Student: The target is a MerR family transcriptional regulator from Actinomycetota.

Target sequence: MRIGELAERTGVPSKTLRFWESIGVLAEPPRDASGYRVYDDLAIGRIEFVRAAQTLGLSLGEIREILAVRDHGEVPCRHVATLLERHRARVEQQIAGLVMLRDELEMVLGRAASLRPEDCPEREVCHLVVARAVPTTEVDTAQSATTS

Starting binder: GPEEELLAAAEAFLEAFADHRNNLITVQEFEEAAANFIHALDEFAEEEDEEAGEEIEEAFAEQFENVDNGDAEELERRFMERVERVLRRR

Modelled complex:
């Protein structure tokens, strides 16, 4: 089949399929007598794998590594599991970071209800934002010095 | 023409490549810019010079093999230099 039919059957735009071919995610197809690329049903299965892997958040580089293992006749299951575990760890780090950001925003917004005009020195762009992290260490140090 | 459109798409791709590396655009936005470059490259290859188009495609593929945070600007310069060199030789 030509690239237009492949795109229709897979739901992936022809320019995206050409891009994947250019970086080795799709195998370079043979050409017919007129010089057109001719794709077979194996291309459909490969495209379906690429889409599923992207849904899991694997990069095209990681997907190419998996496909290279398979193309050399090896079963890529351990390599895939390693890449998925690494990706899961990255996702967990992103979740932790977003939780920290949410907590910081909640703290800053909690202080916004008590912010007064005199709390915003002219030399600061916004005291609410600039002051958000400053008091913790100084408060702890001052408490230790005064109560002991 | 096709050569001019190819050069414009190459610049747009490199901007998207840098923006994606710096988390300024989504992976989908980056891949769209890459696909647009390959589309322009295919038009150039069909209309002007298939052999030059193939050589430029190989240079493009190398951008996806040689990811290094410390050397990314060098890789981008090498890509454009190779594109320009191939176009000049014809």
């Amino acid at each position: 089949m030509r690239i237009g039919e492949l795109a229709e059957r897979t739901g992936v735009p022809s320019k995206t399929l050409r891009f994947w071919e250019s970086i080795g995610v799709l195998a370079e197809p043979p050409r017919d007598a007129s010089g057109y690329r001719v794709y077979d049903d194996l291309a459909i299965g490969r495209i379906e794998f690429v889409r599923a892997a992207q849904t899991l958040g694997l990069s095209l580089g990681e997907i190419r590594e998996i496909l290279a293992v398979r193309d050399h006749g090896e079963v890529p299951c351990r390599h895939v599991a390693t890449l998925l575990e690494r990706h899961r760890a990255r996702v967990e780090q992103q979740i932790a970071g977003l939780v920290m950001l949410r907590d910081e925003l909640e703290m800053v917004l909690g202080r916004a209800a008590s912010l007064r005009p005199e709390d915003c020195p002219e030399r600061e762009v916004c005291h609410l934002v600039v002051a958000r992290a400053v008091p913790t260490t100084e408060v702890d140090t001052a408490q230790s010095a005064t109560t002991s | 023409g096709p050569e001019e459109e190819l050069l414009a798409a190459a610049e747009a791709f490199l901007e998207a490549f840098a923006d994606h590396r710096n988390n300024l655009i989504t992976v989908q936005e980056f891949e769209e810019a890459a696909a647009n470059f390959i589309h322009a490259l295919d038009e150039f290859a069909e209309e002007e010079d298939e052999e030059a188009g193939e050589e430029i495609e190989e240079a493009f593929a190398e951008q996806f093999e040689n990811v290094d945070n410390g050397d990314a600007e060098e890789l981008e310069r090498r890509f454009m230099e190779r594109v320009e060199r191939v176009l000049r030789r014809r």

Tutor: All structures and binding effects here are inferred by computation, not observed.

Student: What is the net effect of swapping A8R in the binder's first helix, where alanine makes no steady target contact?

Tutor: None is predicted. Arginine finds no partner either, so the starting design remains the current lead.

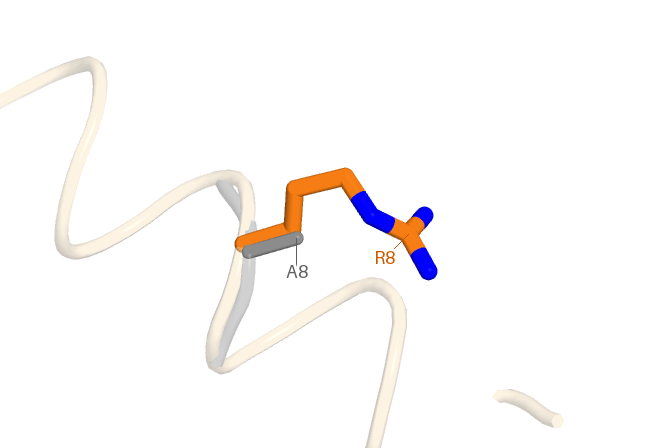
A8R, with no target residue near enough to draw; close-ups show old side chains in gray, new ones in orange and target residues in blue. Only one of the repeated predictions is pictured each time, with dashes for its possible hydrogen bonds; the text counts only contacts that most of the models share.

Student: E84, in helix 4, also has no lasting contact. Would E84L help or hurt?

Tutor: Neither, in the prediction, so it is set aside. Leucine stays off the target, and a salt bridge between binder E32 and target K15 disappears at no apparent cost.

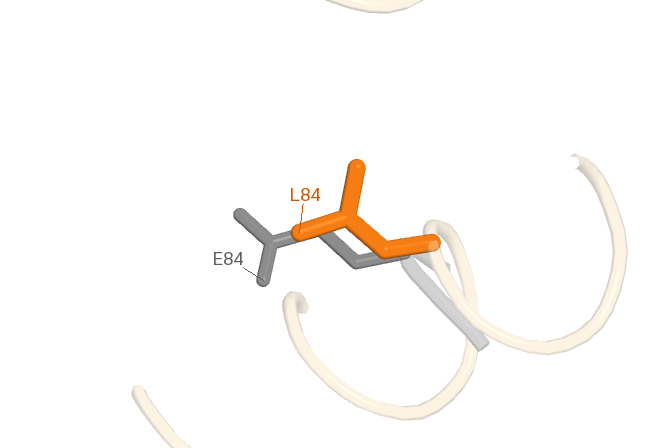
E84L, with no target residue nearby.

Student: E57, in helix 3, forms a salt bridge with target R18 and rests against S22. Tell me whether E57R affects binding.

Tutor: It seems to: predicted binding weakens sharply, and no reliable bound arrangement emerges. Reversing the charge probably turns attraction to R18 into repulsion.

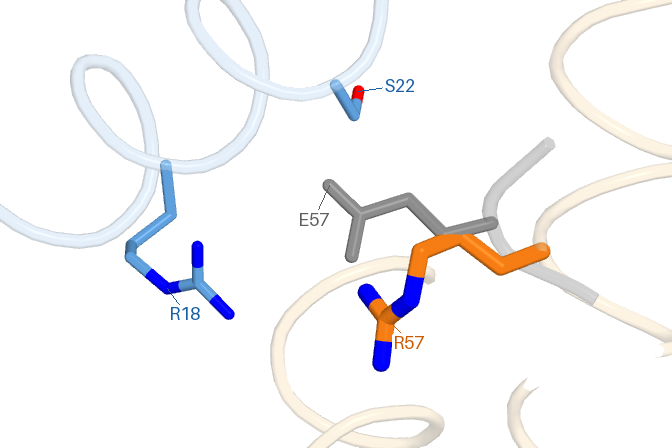
E57R beside target R18 and S22.

Student: I38, in helix 2, lies against target R18, F19 and S22, while A61 only grazes S22. Does combining I38E, E57L and A61L make the binder less effective?

Tutor: Yes, far less by prediction, with its placement uncertain. Putting a charge beside F19 and removing the acid at 57 could both hurt, but their effects can't be separated.

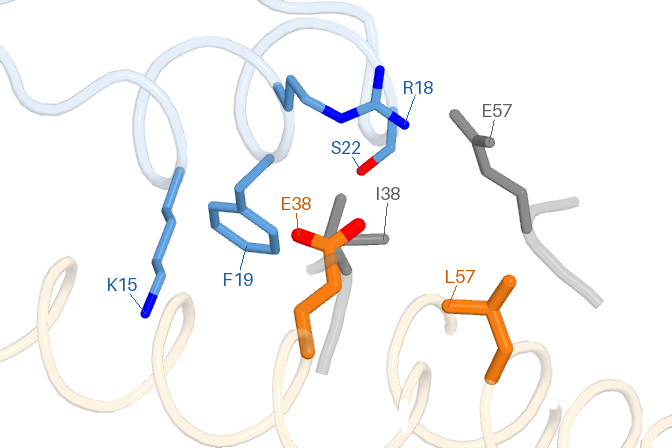
I38E and E57L with target K15, R18, F19 and S22.

Student: Binder F60, in helix 3, nestles against target F19, S22 and I23. Does F60N give the target a stronger partner?

Tutor: No, a much weaker one is predicted, without a convincing complex. Small, polar asparagine probably can't cover that largely hydrophobic patch.

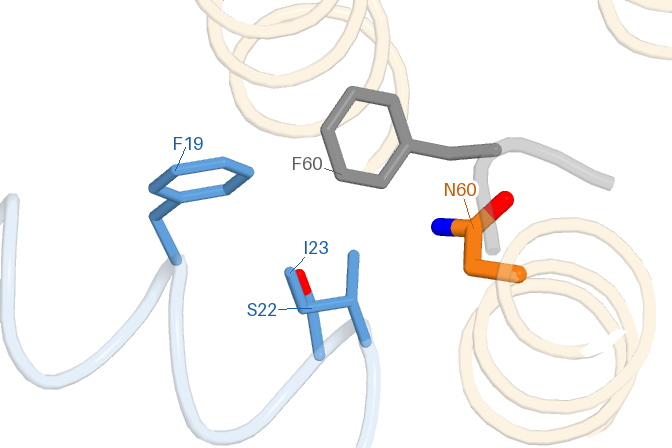
F60N overlaid on the earlier design's pose, with target F19, S22 and I23.

Student: In helix 2, E31 touches target F19 and L60 and hydrogen-bonds to Q54. A35 touches target K15, and N36 hydrogen-bonds to it. True or false: the E31D, A35I, N36F variant binds less tightly.

Tutor: True, far less tightly in the prediction, which settles on no clear docking. Shorter reach at 31, crowding at 35 or the missing hydrogen bond at 36 could be responsible.

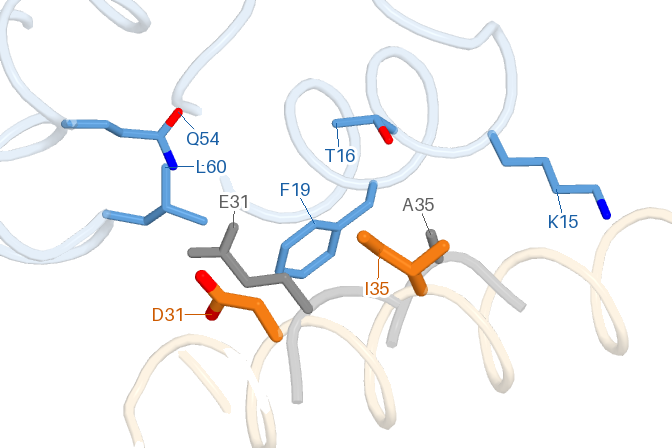
E31D and A35I with target K15, T16, F19, Q54 and L60.

Student: Binder F64, in helix 3, contacts target F19 and I23, and its backbone hydrogen-bonds to target R64. What is the net effect of F64H?

Tutor: Essentially none is predicted, so the current lead stands. The hydrogen bond goes, but histidine still meets F19 and I23, suggesting that another flat ring can serve here.

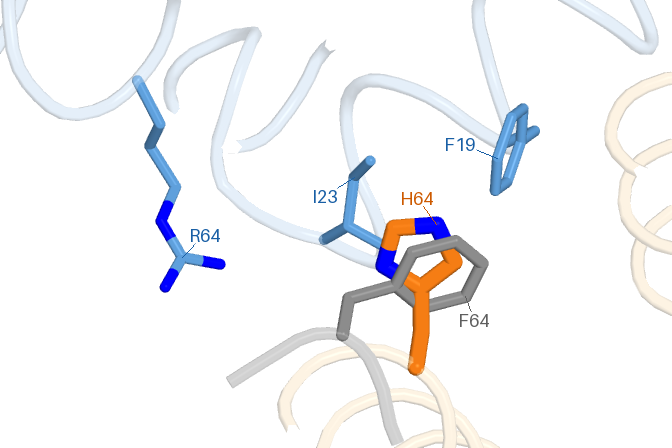
F64H with target F19, I23 and R64.

Student: Would F64W, at that same contact with F19 and I23, help or hurt?

Tutor: It is predicted to help, and becomes the current lead. Tryptophan keeps both ring contacts without the backbone hydrogen bond, and binder A35 now also touches target F19. The larger ring plausibly covers more hydrophobic surface.

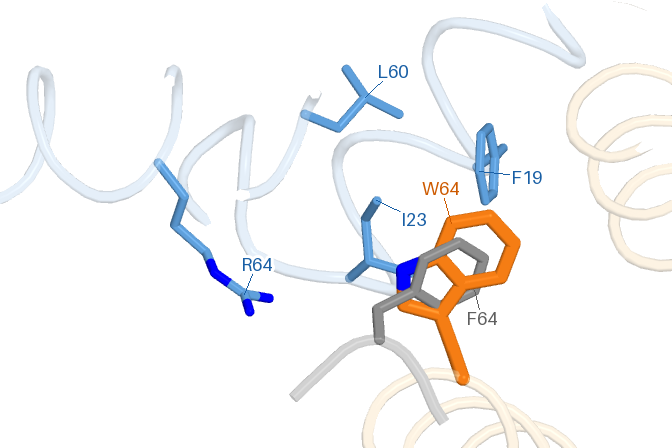
F64W with target F19, I23, L60 and R64.

Student: D42, in helix 2, leans on target R18 and forms a salt bridge with it. Tell me whether D42I affects binding.

Tutor: It seems to: modelled binding falls steeply, leaving no trustworthy pose. Isoleucine can't balance arginine's charge, which is the likely problem.

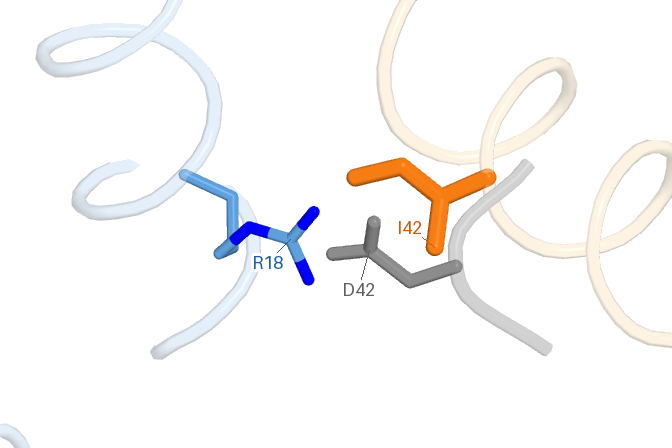
D42I beside target R18.

Student: Does combining A35T, D42H and F60K make the binder less effective? These positions meet target K15 and F19, R18, and the F19, S22 and I23 patch, respectively.

Tutor: Yes, much less in the prediction, with no dependable placement. It removes an acid and a ring that each seem important from single swaps, so it says little about threonine.

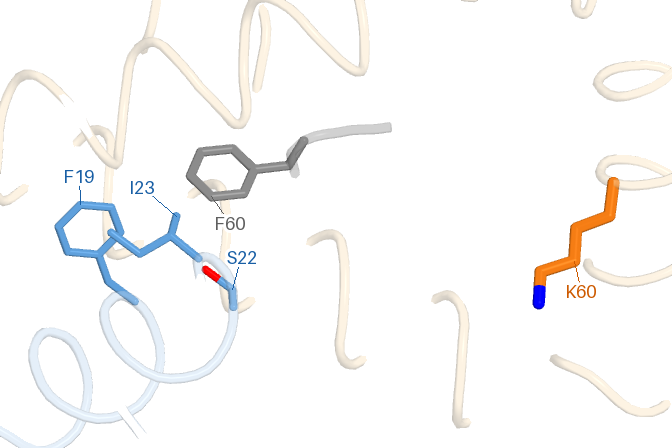
F60K overlaid on the earlier design's pose, with target F19, S22 and I23.

Student: Does D42Y, replacing the aspartate paired with target R18, give a stronger partner?

Tutor: No, a far weaker one is expected, and its docking is unresolved. Tyrosine can stack against arginine, but like isoleucine it is bulkier and uncharged, and apparently can't replace the salt bridge.

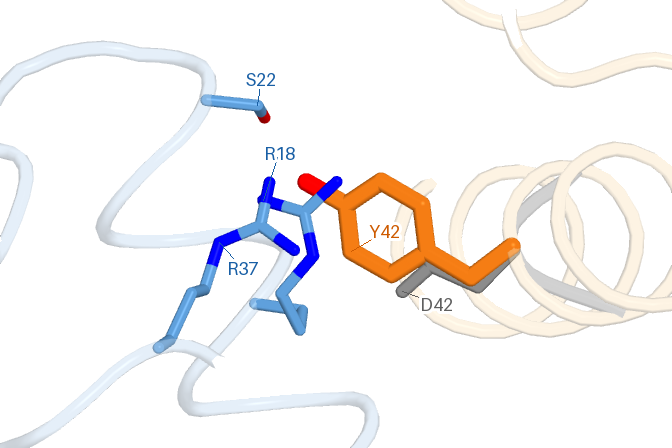
D42Y overlaid on the earlier design's pose, with target R18, S22 and R37.

Student: Binder E31, A35 and I38 all touch target F19, among other neighbors. True or false: the E31H, A35E, I38E variant binds less tightly.

Tutor: True, with a large predicted loss and no credible complex. Two new acids around a hydrophobic ring may be costly to bury, though no swap is isolated.

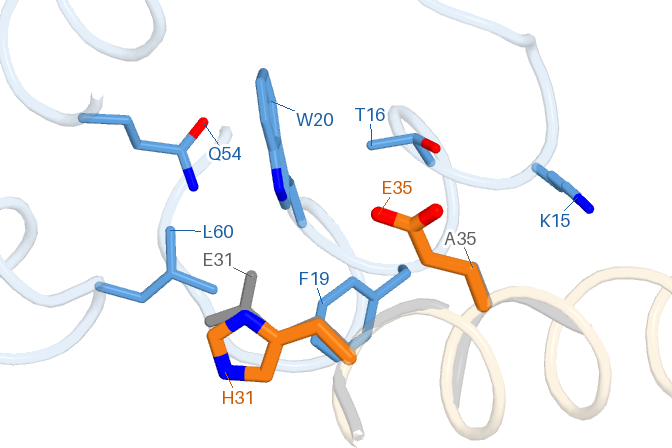
E31H and A35E overlaid on the earlier design's pose, with target K15, T16, F19, W20, Q54 and L60.

Student: What is the net effect of P2S, A35G and D42E? P2 has no steady contact, A35 meets target K15 and F19, and D42 pairs with R18.

Tutor: A large predicted loss. S2 stays clear and E42 keeps the salt bridge, but G35 only brushes its neighbors. Binder F30 gains target F19, and E31 gains T16 and a hydrogen bond to W20. Meanwhile, binder E32 loses K15, and E57 loses R18 and S22. Glycine's missing methyl or glutamate's extra length may shift the fit.

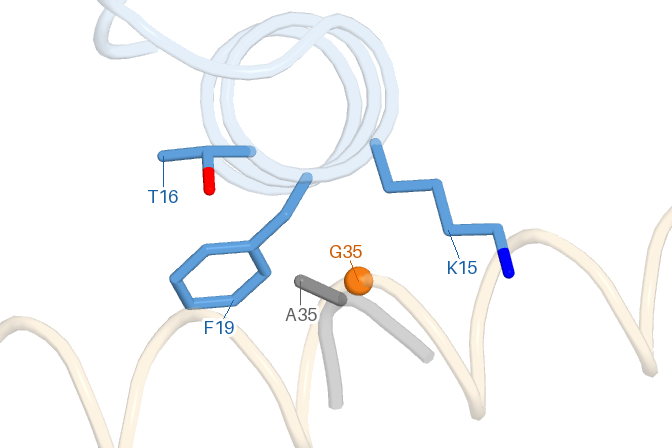
A35G with target K15, T16 and F19.

Student: Q63 in helix 3, N69 in a loop and E76 in helix 4 have no steady target contacts. Would Q63M, N69G and E76A together help or hurt?

Tutor: They are predicted to help, and join W64 in the current lead. None engages the target, so contacts don't explain the gain. Glycine may ease the loop, and methionine and alanine suit helices, but that is conjecture.

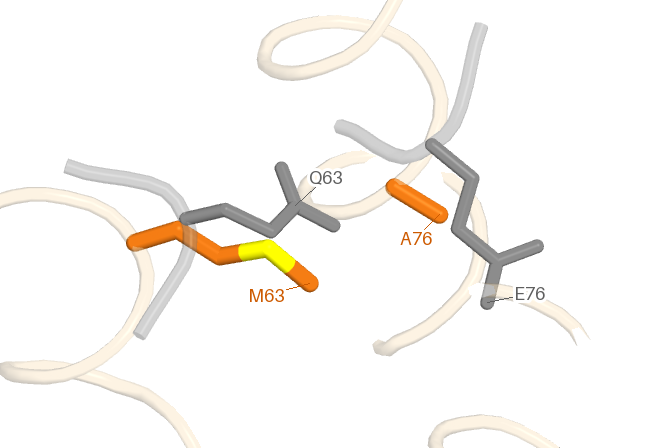
Q63M and E76A, with no target residue nearby.

Student: Binder E57 meets target R18 and S22, while F60 and W64 share F19 and I23, with F60 also touching S22. Tell me whether combining E57S, F60W and W64V affects binding.

Tutor: It seems to: predicted binding drops heavily. S57 loses contact, V64 keeps only I23, and W60 holds F19 and I23 while hydrogen-bonding to S22. Binder E31 gains a hydrogen bond to target Q54, and H39 reaches K15. However, binder A35 leaves F19, and the salt bridges from E32 to target K15 and E65 to target R64 vanish. The new contacts probably can't offset the lost charge pairing and ring coverage.

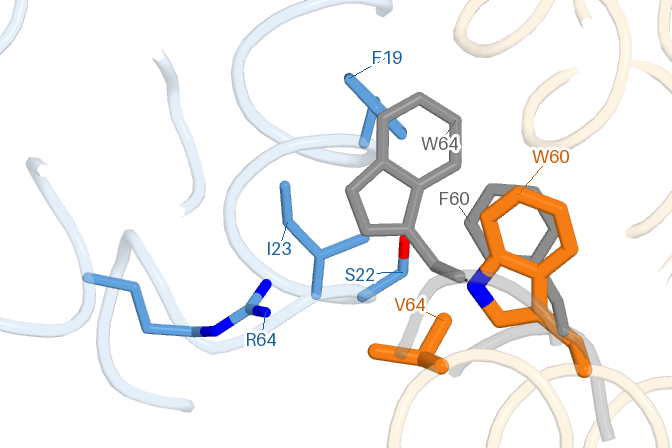
F60W and W64V with target F19, S22, I23 and R64.

Student: Does F60Y, at the ring lying against target F19, S22 and I23, make the binder less effective?

Tutor: Yes, far less by prediction, with no well-defined complex. Tyrosine adds only a hydroxyl, suggesting a snug site that tolerates extra polarity or length poorly.

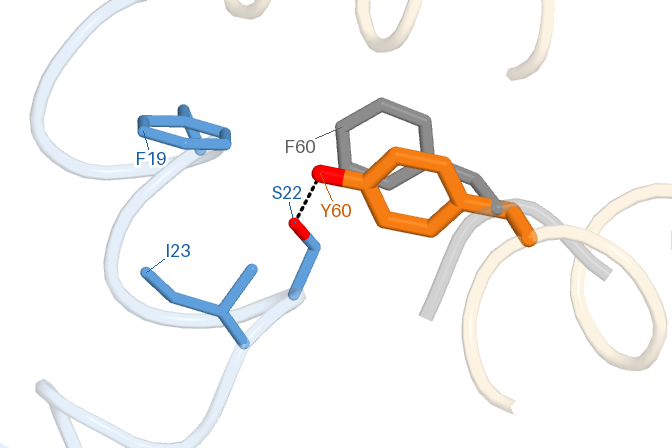
F60Y with target F19, S22 and I23.

Student: Which design is best overall?

Tutor: The one carrying F64W, Q63M, N69G and E76A. It is predicted to bind far better than the start, with a confidently modelled interface.

Final binder: GPEEELLAAAEAFLEAFADHRNNLITVQEFEEAAANFIHALDEFAEEEDEEAGEEIEEAFAEMWENVDGGDAEELARRFMERVERVLRRR

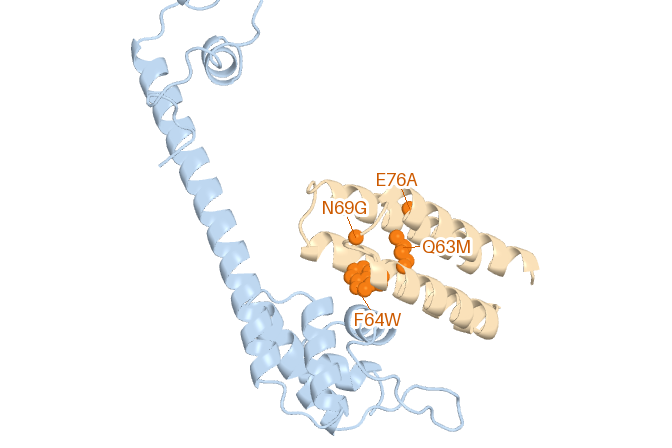
The final complex, with the target pale blue, the binder pale orange and side chains that differ from the start as orange spheres.

Student: What does this target want from a binder?

Tutor: The predictions favor hydrophobic cover for target F19 and I23, flanked by acids, all supplied by binder helices 2 and 3. They favor phenylalanine at binder position 60 and a ring at 64, with tryptophan the best tried. Binder A34, A35, I38 and E31 complete the packing around F19, though these are never swapped singly.

Binder D42 and E57 pair with target R18, and the predictions favor keeping both acidic. Binder E32 and N36 meet target K15, and E65 meets target R64, with less evidence that they are essential.

The predictions argue against polar replacements at binder 60, a positive charge at 57, bulky neutral residues at 42 and, more tentatively, new charges beside target F19.